Student: The target is YgiT-type zinc finger domain-containing protein.

Target sequence: MPKYFNTIKLKISDEEKKLRLEDYRYALENGYYFGPPVDIDDFMNKDIFDEFVRFKCLNCGTEHDEEYDILLEIWDESISDYPKIYCENCGKESSVPLDVYHKQTLKVFR

Starting minibinder: SEEKKEEALREFKRDYLELASEVERIAANNNEQAKKVGKRVLGYMRRLYEEPVSAGTPIPRSLRKMKRLLELYRKKYQ

Structure prediction before any mutation:
């Protein structure tokens, strides 16, 4: 990952965790599951984290988190050192990784 | 049951193909960057489609990722 932004790990919701468990059960029951056996007690007792990038909009300041694996596919590294995406609050393509936001807003001081 | 499995996989395939076709539609009459990124998006959507069978990923998780990927692609290039 380039040094212009960092990722964070966020815990998945209990609702998402339950959905994943039910889908594993369904796949196992119907014979189309090819992964390792699911230890249900272990699955239910452990927190599960996915990797995100925290964004903040340069226009309106709204913060949001995006899944890192998705960003890797829409971010063209040959054109930009960081992903820039639309902001759902204001609609402008001005939302940037939080690290980039701070660097660009500190520029006004200096 | 086998009937439930086949129905779930048919619905998943249908949903996947609809999302992928939208990426293809946006890329078709678009600039070269949109086509380049569109190919990457389609490749990842295919991998997300294969994950429930190959690695046991829950179908709803794959679909949510595909839908978010399409939304970001659409907002950037449509």
């Amino acid at each position: 990952m380039p040094k212009y932004f960092n990722t964070i790990k966020l815990k998945i919701s209990d609702e998402e965790k339950k959905l994943r468990l039910e889908d594993y059960r369904y796949a196992l029951e119907n014979g189309y599951y090819f992964g390792p056996p699911v230890d249900i007690d272990d699955f239910m007792n452990k927190d599960i984290f996915d990797e995100f990038v925290r964004f903040k909009c340069l226009n309106c300041g709204t913060e949001h988190d995006e899944e890192y694996d998705i960003l890797l596919e829409i971010w063209d590294e040959s054109i930009s050192d960081y992903p820039k995406i639309y902001c759902e609050n204001c609609g402008k393509e001005s939302s940037v990784p939080l690290d980039v936001y701070h660097k660009q807003t500190l520029k006004v001081f200096r | 049951s086998e009937e439930k499995k086949e129905e779930a996989l048919r619905e998943f395939k249908r949903d996947y193909l609809e999302l992928a076709s939208e990426v293809e539609r946006i890329a078709a009459n678009n600039n070269e960057q949109a086509k380049k990124v569109g190919k990457r998006v389609l490749g990842y959507m295919r991998r997300l489609y294969e994950e429930p069978v190959s690695a046991g990923t829950p179908i709803p998780r794959s679909l949510r990722k595909m839908k978010r990927l399409l939304e970001l692609y659409r907002k950037k290039y449509q």

All structures and binding effects discussed here are computed predictions rather than measurements.

The first mutant changes binder arginine 68 to glutamate. Arg68 forms salt bridges with target Glu66 and Glu88, rests on Ile70 and hydrogen-bonds to Tyr86. What happens?

Tutor: Predicted binding is weaker. The glutamate loses those contacts and sits near the negative charge of target Glu67. Losing the arginine's network probably explains the drop.

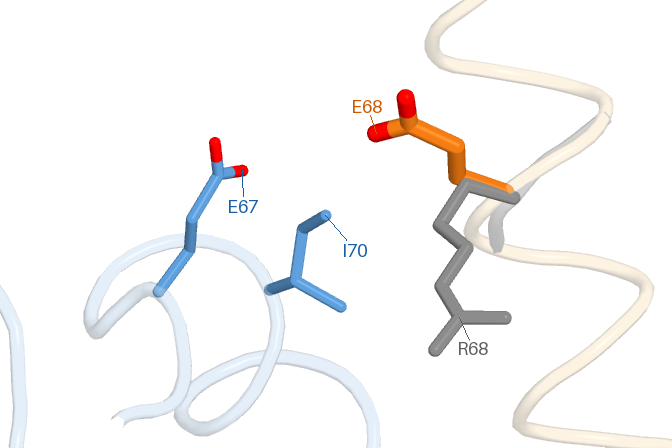
Arginine 68 to glutamate, with the old side chain gray, the new one orange, and target Glu67 and Ile70 blue. The close-ups each come from a single predicted structure, whose polar contacts are dashed; some don't hold up in repeat predictions, and the text doesn't count them.

Student: What about arginine 47 to tryptophan with lysine 65 to histidine? Arg47 pairs with target Glu73, while Lys65 pairs with target Glu67 and Asp69 and touches Ile70.

Tutor: This is a poorer predicted binder. The tryptophan finds no steady partner and the histidine only grazes Glu67, so the lost salt bridges are a likely cause, though neither mutation is isolated.

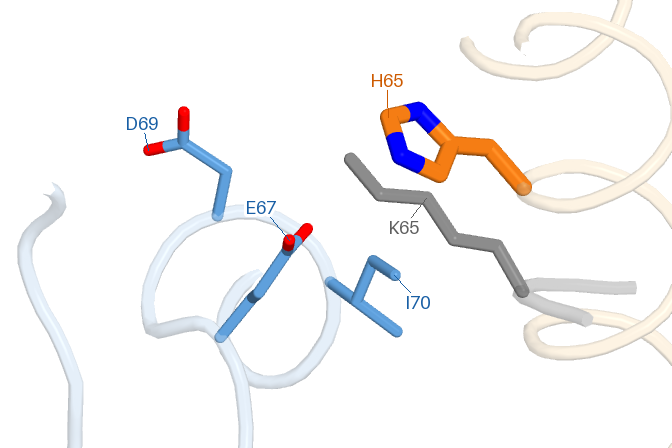
Lysine 65 to histidine, with target Glu67, Asp69 and Ile70.

Student: Binder Lys76 forms a salt bridge with target Glu93. How does lysine 76 to glutamine fare?

Tutor: It is expected to reduce affinity. Glutamine just brushes target Ile74 and Glu93, suggesting that the charge pair helps in this particular design.

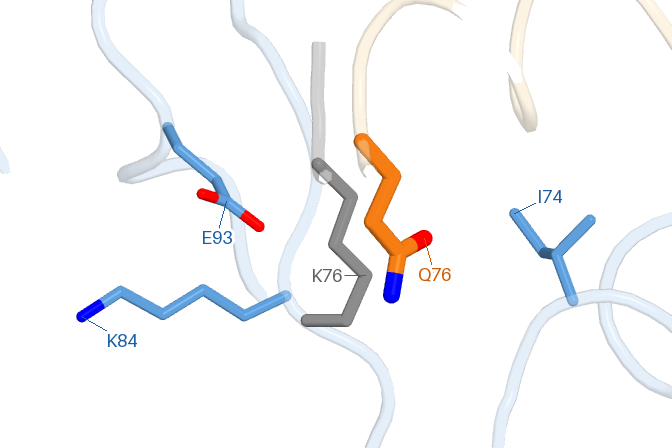
Lysine 76 to glutamine, with target Ile74, Lys84 and Glu93.

Student: And arginine 68 to leucine, at the position contacting target Glu66, Glu88, Ile70 and Tyr86?

Tutor: Predicted binding is far weaker, and the binder cannot be placed reliably. Leucine offers none of arginine's polar bonds, but the contacts don't explain why it fares worse than glutamate.

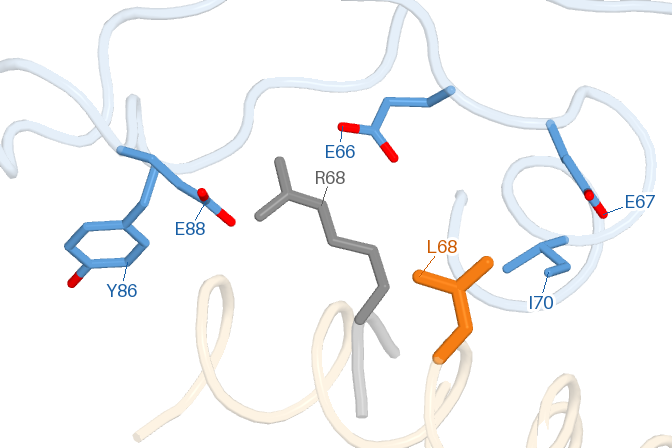
Arginine 68 to leucine, with target Glu66, Ile70, Tyr86 and Glu88.

Student: Suppose that same arginine 68 goes to lysine, along with leucine 69 to phenylalanine? Leu69 lies against target Ile70 and Ile74.

Tutor: The pair is expected to reduce affinity greatly. The lysine scarcely reaches Ile70, while the phenylalanine touches target Ile70, Glu73 and Ile74. Binder Lys36, Arg40 and Tyr44 each lose a polar contact. Shorter reach, added bulk or both could be responsible.

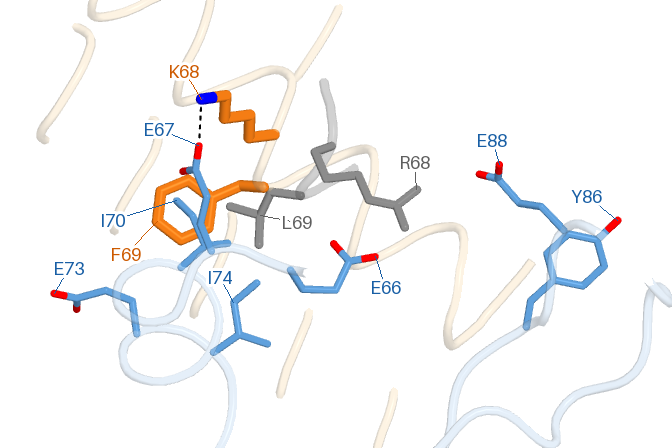
Arginine 68 to lysine and leucine 69 to phenylalanine, with target Glu66, Ile70, Glu73, Ile74 and Glu88.

Student: Binder Pro60, at the start of helix 3, touches target Asp23. What does proline 60 to lysine do?

Tutor: It is expected to enhance affinity, and this mutant becomes the current lead. Lysine still rests on Asp23, so the contacts show no clear cause, though a positive charge may suit that acidic neighbor.

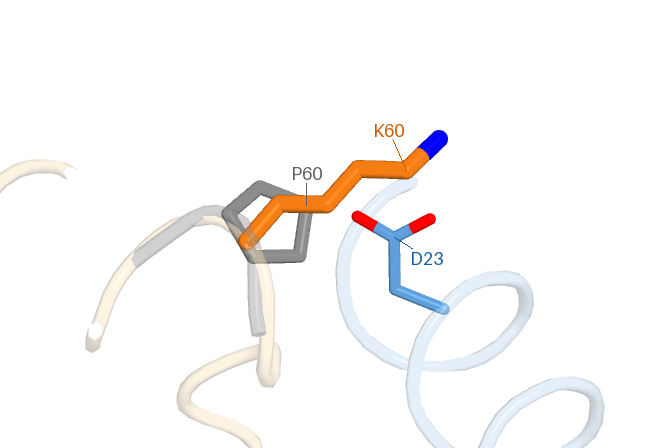
Proline 60 to lysine, with target Asp23.

Student: In helix 1, binder Lys5 now grazes target Asn30 and Gly31. What about lysine 5 to arginine?

Tutor: Predicted binding is about the same, so lysine stays. Arginine settles against target Gly31 and Tyr32, but that packing apparently adds little.

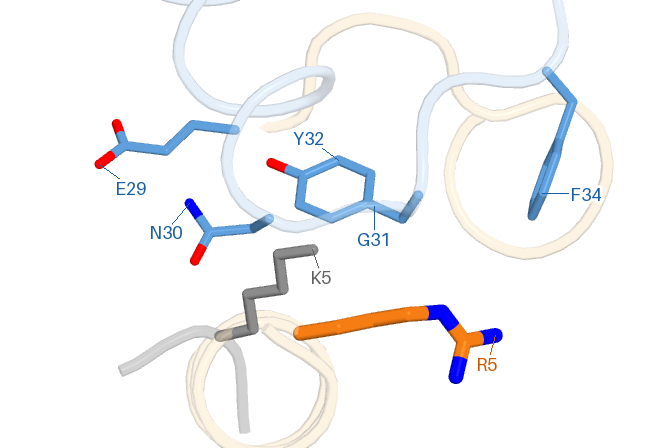
Lysine 5 to arginine, with target Asn30, Gly31 and Tyr32.

Student: Next is isoleucine 59 to serine, in the loop before helix 3. The isoleucine leans on target Tyr32.

Tutor: This is a better predicted binder and becomes the current lead, keeping Lys60. Serine hydrogen-bonds to target Asp23, and the binder shifts. Its Ala8 and Leu9 leave target Tyr32, its Thr57 and Pro58 meet target Tyr26, and its Lys60 reaches target Glu22. The new bond and seating probably outweigh the lost packing.

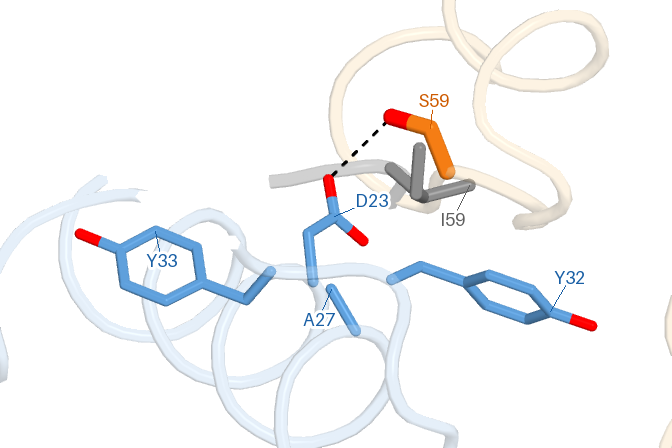
Isoleucine 59 to serine, with target Asp23 and Tyr32.

Student: How about alanine 8 to lysine with valine 41 to asparagine? Ala8 touches target Tyr26, and Val41, in helix 2, skims target Glu73 and Ile74.

Tutor: Together they weaken predicted binding. Both positions keep similar contacts, but binder Arg40 no longer lies against Glu73. That loss may matter, though it can't be assigned to either mutation.

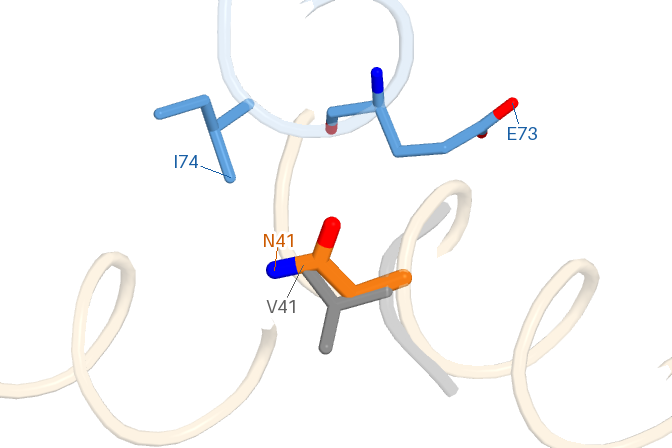
Valine 41 to asparagine, with target Glu73 and Ile74.

Student: Binder Arg40 hydrogen-bonds to the backbone of target Leu72 and Trp75, touches Glu73 and pairs with Glu77. What follows from arginine 40 to valine?

Tutor: A far poorer predicted binder, with no dependable bound arrangement. Valine is short and nonpolar, so it presumably cannot replace those bonds.

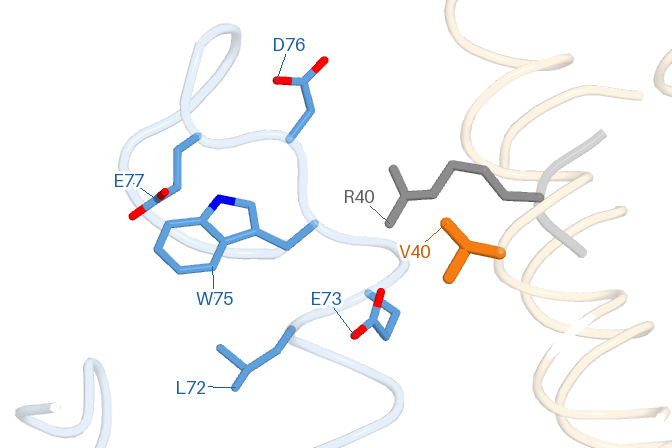
Arginine 40 to valine, with target Leu72, Glu73, Trp75 and Glu77.

Student: And valine 41 to methionine, where valine makes only glancing contact with target Glu73 and Ile74?

Tutor: It is expected to reduce affinity. Methionine presses against both, while one backbone hydrogen bond from binder Arg40 moves from target Leu72 to Glu73. Both mutants at position 41 disturb Arg40, which may be the cost.

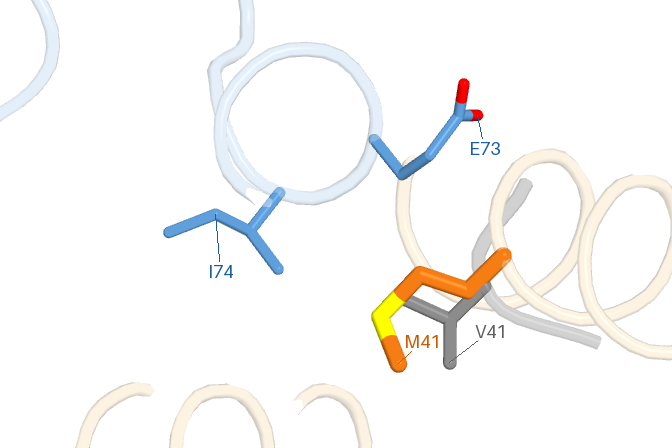
Valine 41 to methionine, with target Glu73 and Ile74.

Student: What about arginine 40 to isoleucine, again replacing the side chain that holds the target's backbone and Glu77?

Tutor: Predicted binding is much weaker, and no trustworthy placement emerges. A larger hydrocarbon seems no better than valine at standing in for arginine's charge and hydrogen bonds.

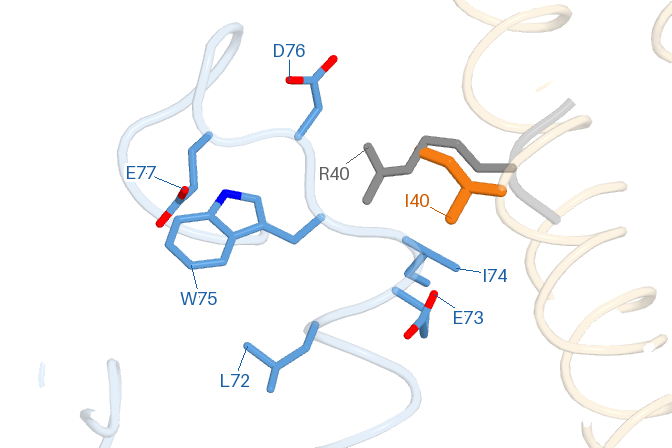
Arginine 40 to isoleucine, with target Leu72, Glu73, Trp75 and Glu77.

Student: In the current lead, Arg64 forms salt bridges with target Glu16 and Glu67 and touches Leu19. How does arginine 64 to tyrosine fare?

Tutor: Expected affinity falls sharply. Tyrosine keeps the Leu19 contact but neither salt bridge, and binder Arg40, Tyr44 and Lys65 lose some packing. A positive charge between the two glutamates appears important.

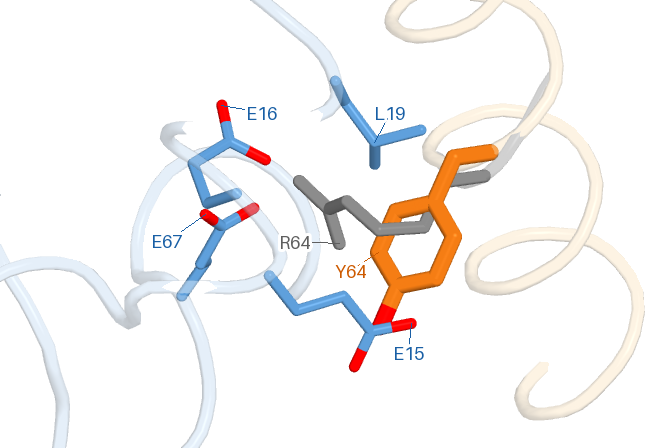
Arginine 64 to tyrosine, with target Glu16, Leu19 and Glu67.

Student: Next come glutamine 33 to serine and leucine 69 to alanine. Gln33 rests on target Ile79, and Leu69 on target Ile70 and Ile74.

Tutor: Predicted binding is stronger, and both mutations join the current lead. Serine hydrogen-bonds to target Asp76, while alanine hardly reaches the leucine's former partners. Binder Val37, Arg40 and Tyr44 gain contacts with target Asp76, Glu73 and Ile70, respectively. Smaller side chains may let helix 2 settle better, but neither mutation can take sole credit.

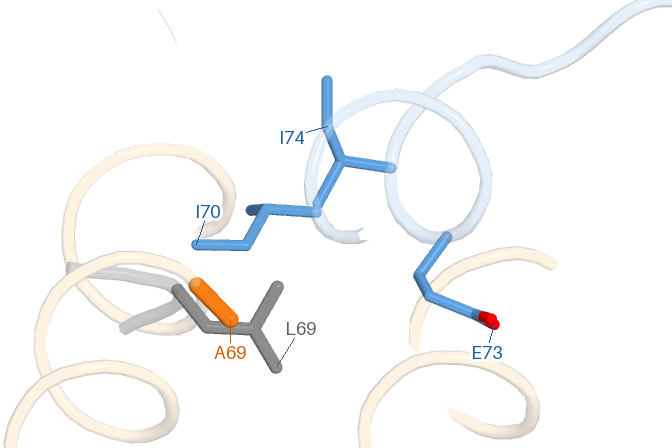
Leucine 69 to alanine, with target Ile70, Glu73 and Ile74.

Student: Binder Lys76 still pairs with target Glu93. What does lysine 76 to glutamine do in this background?

Tutor: Predicted binding is essentially unchanged, and lysine stays. Glutamine lightly touches target Ile74, Lys84 and Glu93. Since this mutation hurt earlier, the salt bridge's value seems to depend on the rest of the interface.

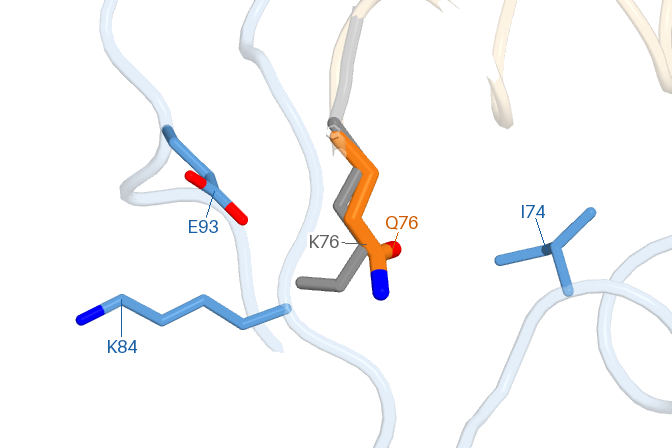
Lysine 76 to glutamine, with target Ile74, Lys84 and Glu93.

Student: And lysine 65 to asparagine with lysine 75 to methionine? Lys65 pairs with target Glu67 and Asp69, and Lys75 lies on target Tyr86.

Tutor: That is a much poorer predicted binder. Asparagine touches target Ile70 without either salt bridge, and methionine meets target Glu88. Hydrogen bonds also disappear from binder Tyr44 to target Asp69 and from the binder's backbone to target Asp23. Losing Lys65 is a plausible cause, as in the histidine mutant, but it never changes alone.

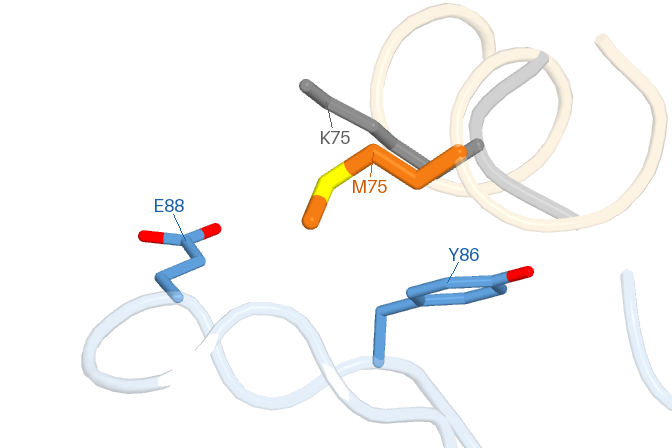
Lysine 75 to methionine, with target Tyr86 and Glu88.

Student: What about arginine 47 to lysine, at the salt bridge between helix 2 and target Glu73?

Tutor: Expected affinity hardly moves, so arginine stays. Lysine makes no lasting target contact, which suggests this bridge is dispensable here.

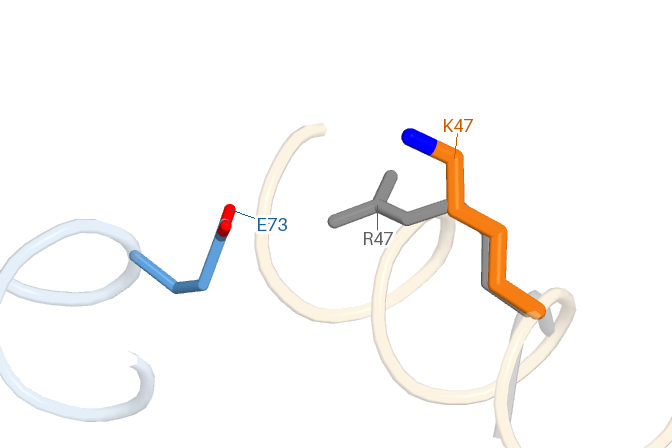
Arginine 47 to lysine, with target Glu73.

Student: And lysine 76 to arginine, at the charge pair with target Glu93?

Tutor: It is a comparable predicted binder, and the current lead stands. Arginine keeps the salt bridge and adds a hydrogen bond to the backbone of target Lys84, apparently to little effect.

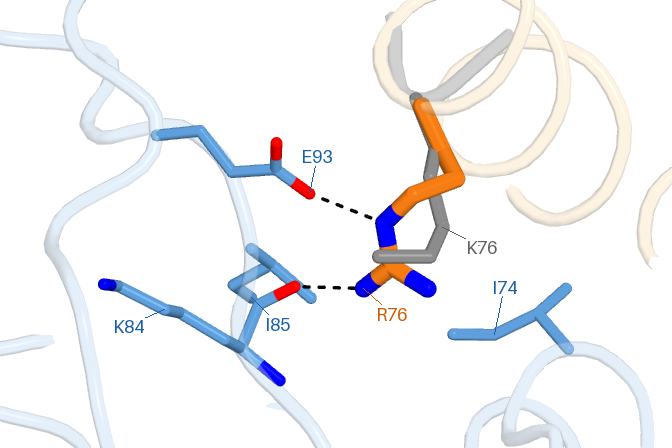
Lysine 76 to arginine, with target Lys84 and Glu93.

Student: Which design is best overall?

Tutor: The one combining proline 60 to lysine, isoleucine 59 to serine, glutamine 33 to serine and leucine 69 to alanine. Its predicted binding is far stronger than the starting design's, and its interface is modelled with confidence.

Final sequence: SEEKKEEALREFKRDYLELASEVERIAANNNESAKKVGKRVLGYMRRLYEEPVSAGTPSKRSLRKMKRALELYRKKYQ

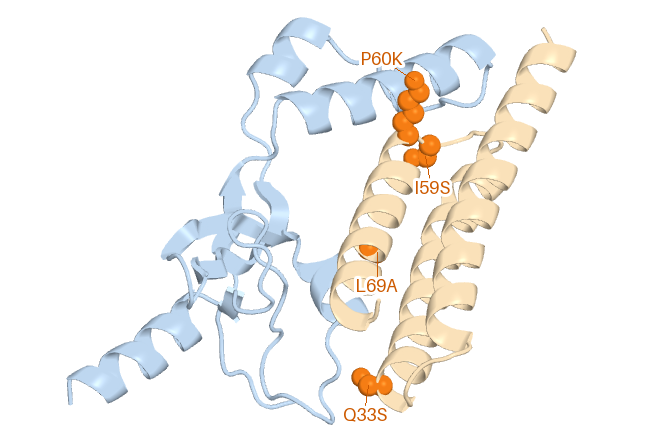
The whole final complex, with the target pale blue, the binder pale orange and the side chains that differ from the start as orange spheres.

Student: So what does this target want from a binder?

Tutor: The predictions favor long, positive side chains facing its acidic surface. Binder Arg40, Arg64 and Arg68 have the clearest support, each combining packing with several polar bonds, and Lys65 probably belongs with them. They also favor serine at 59 and lysine at 60 beside target Asp23, and the small Ser33 and Ala69 as a pair. Binder positions 5, 47 and, in the final background, 76 tolerate similar polar residues.

They argue against replacing the central arginines with nonpolar, aromatic or acidic residues, and against extra bulk at binder position 41 and possibly 69, where added packing comes with weaker predicted binding.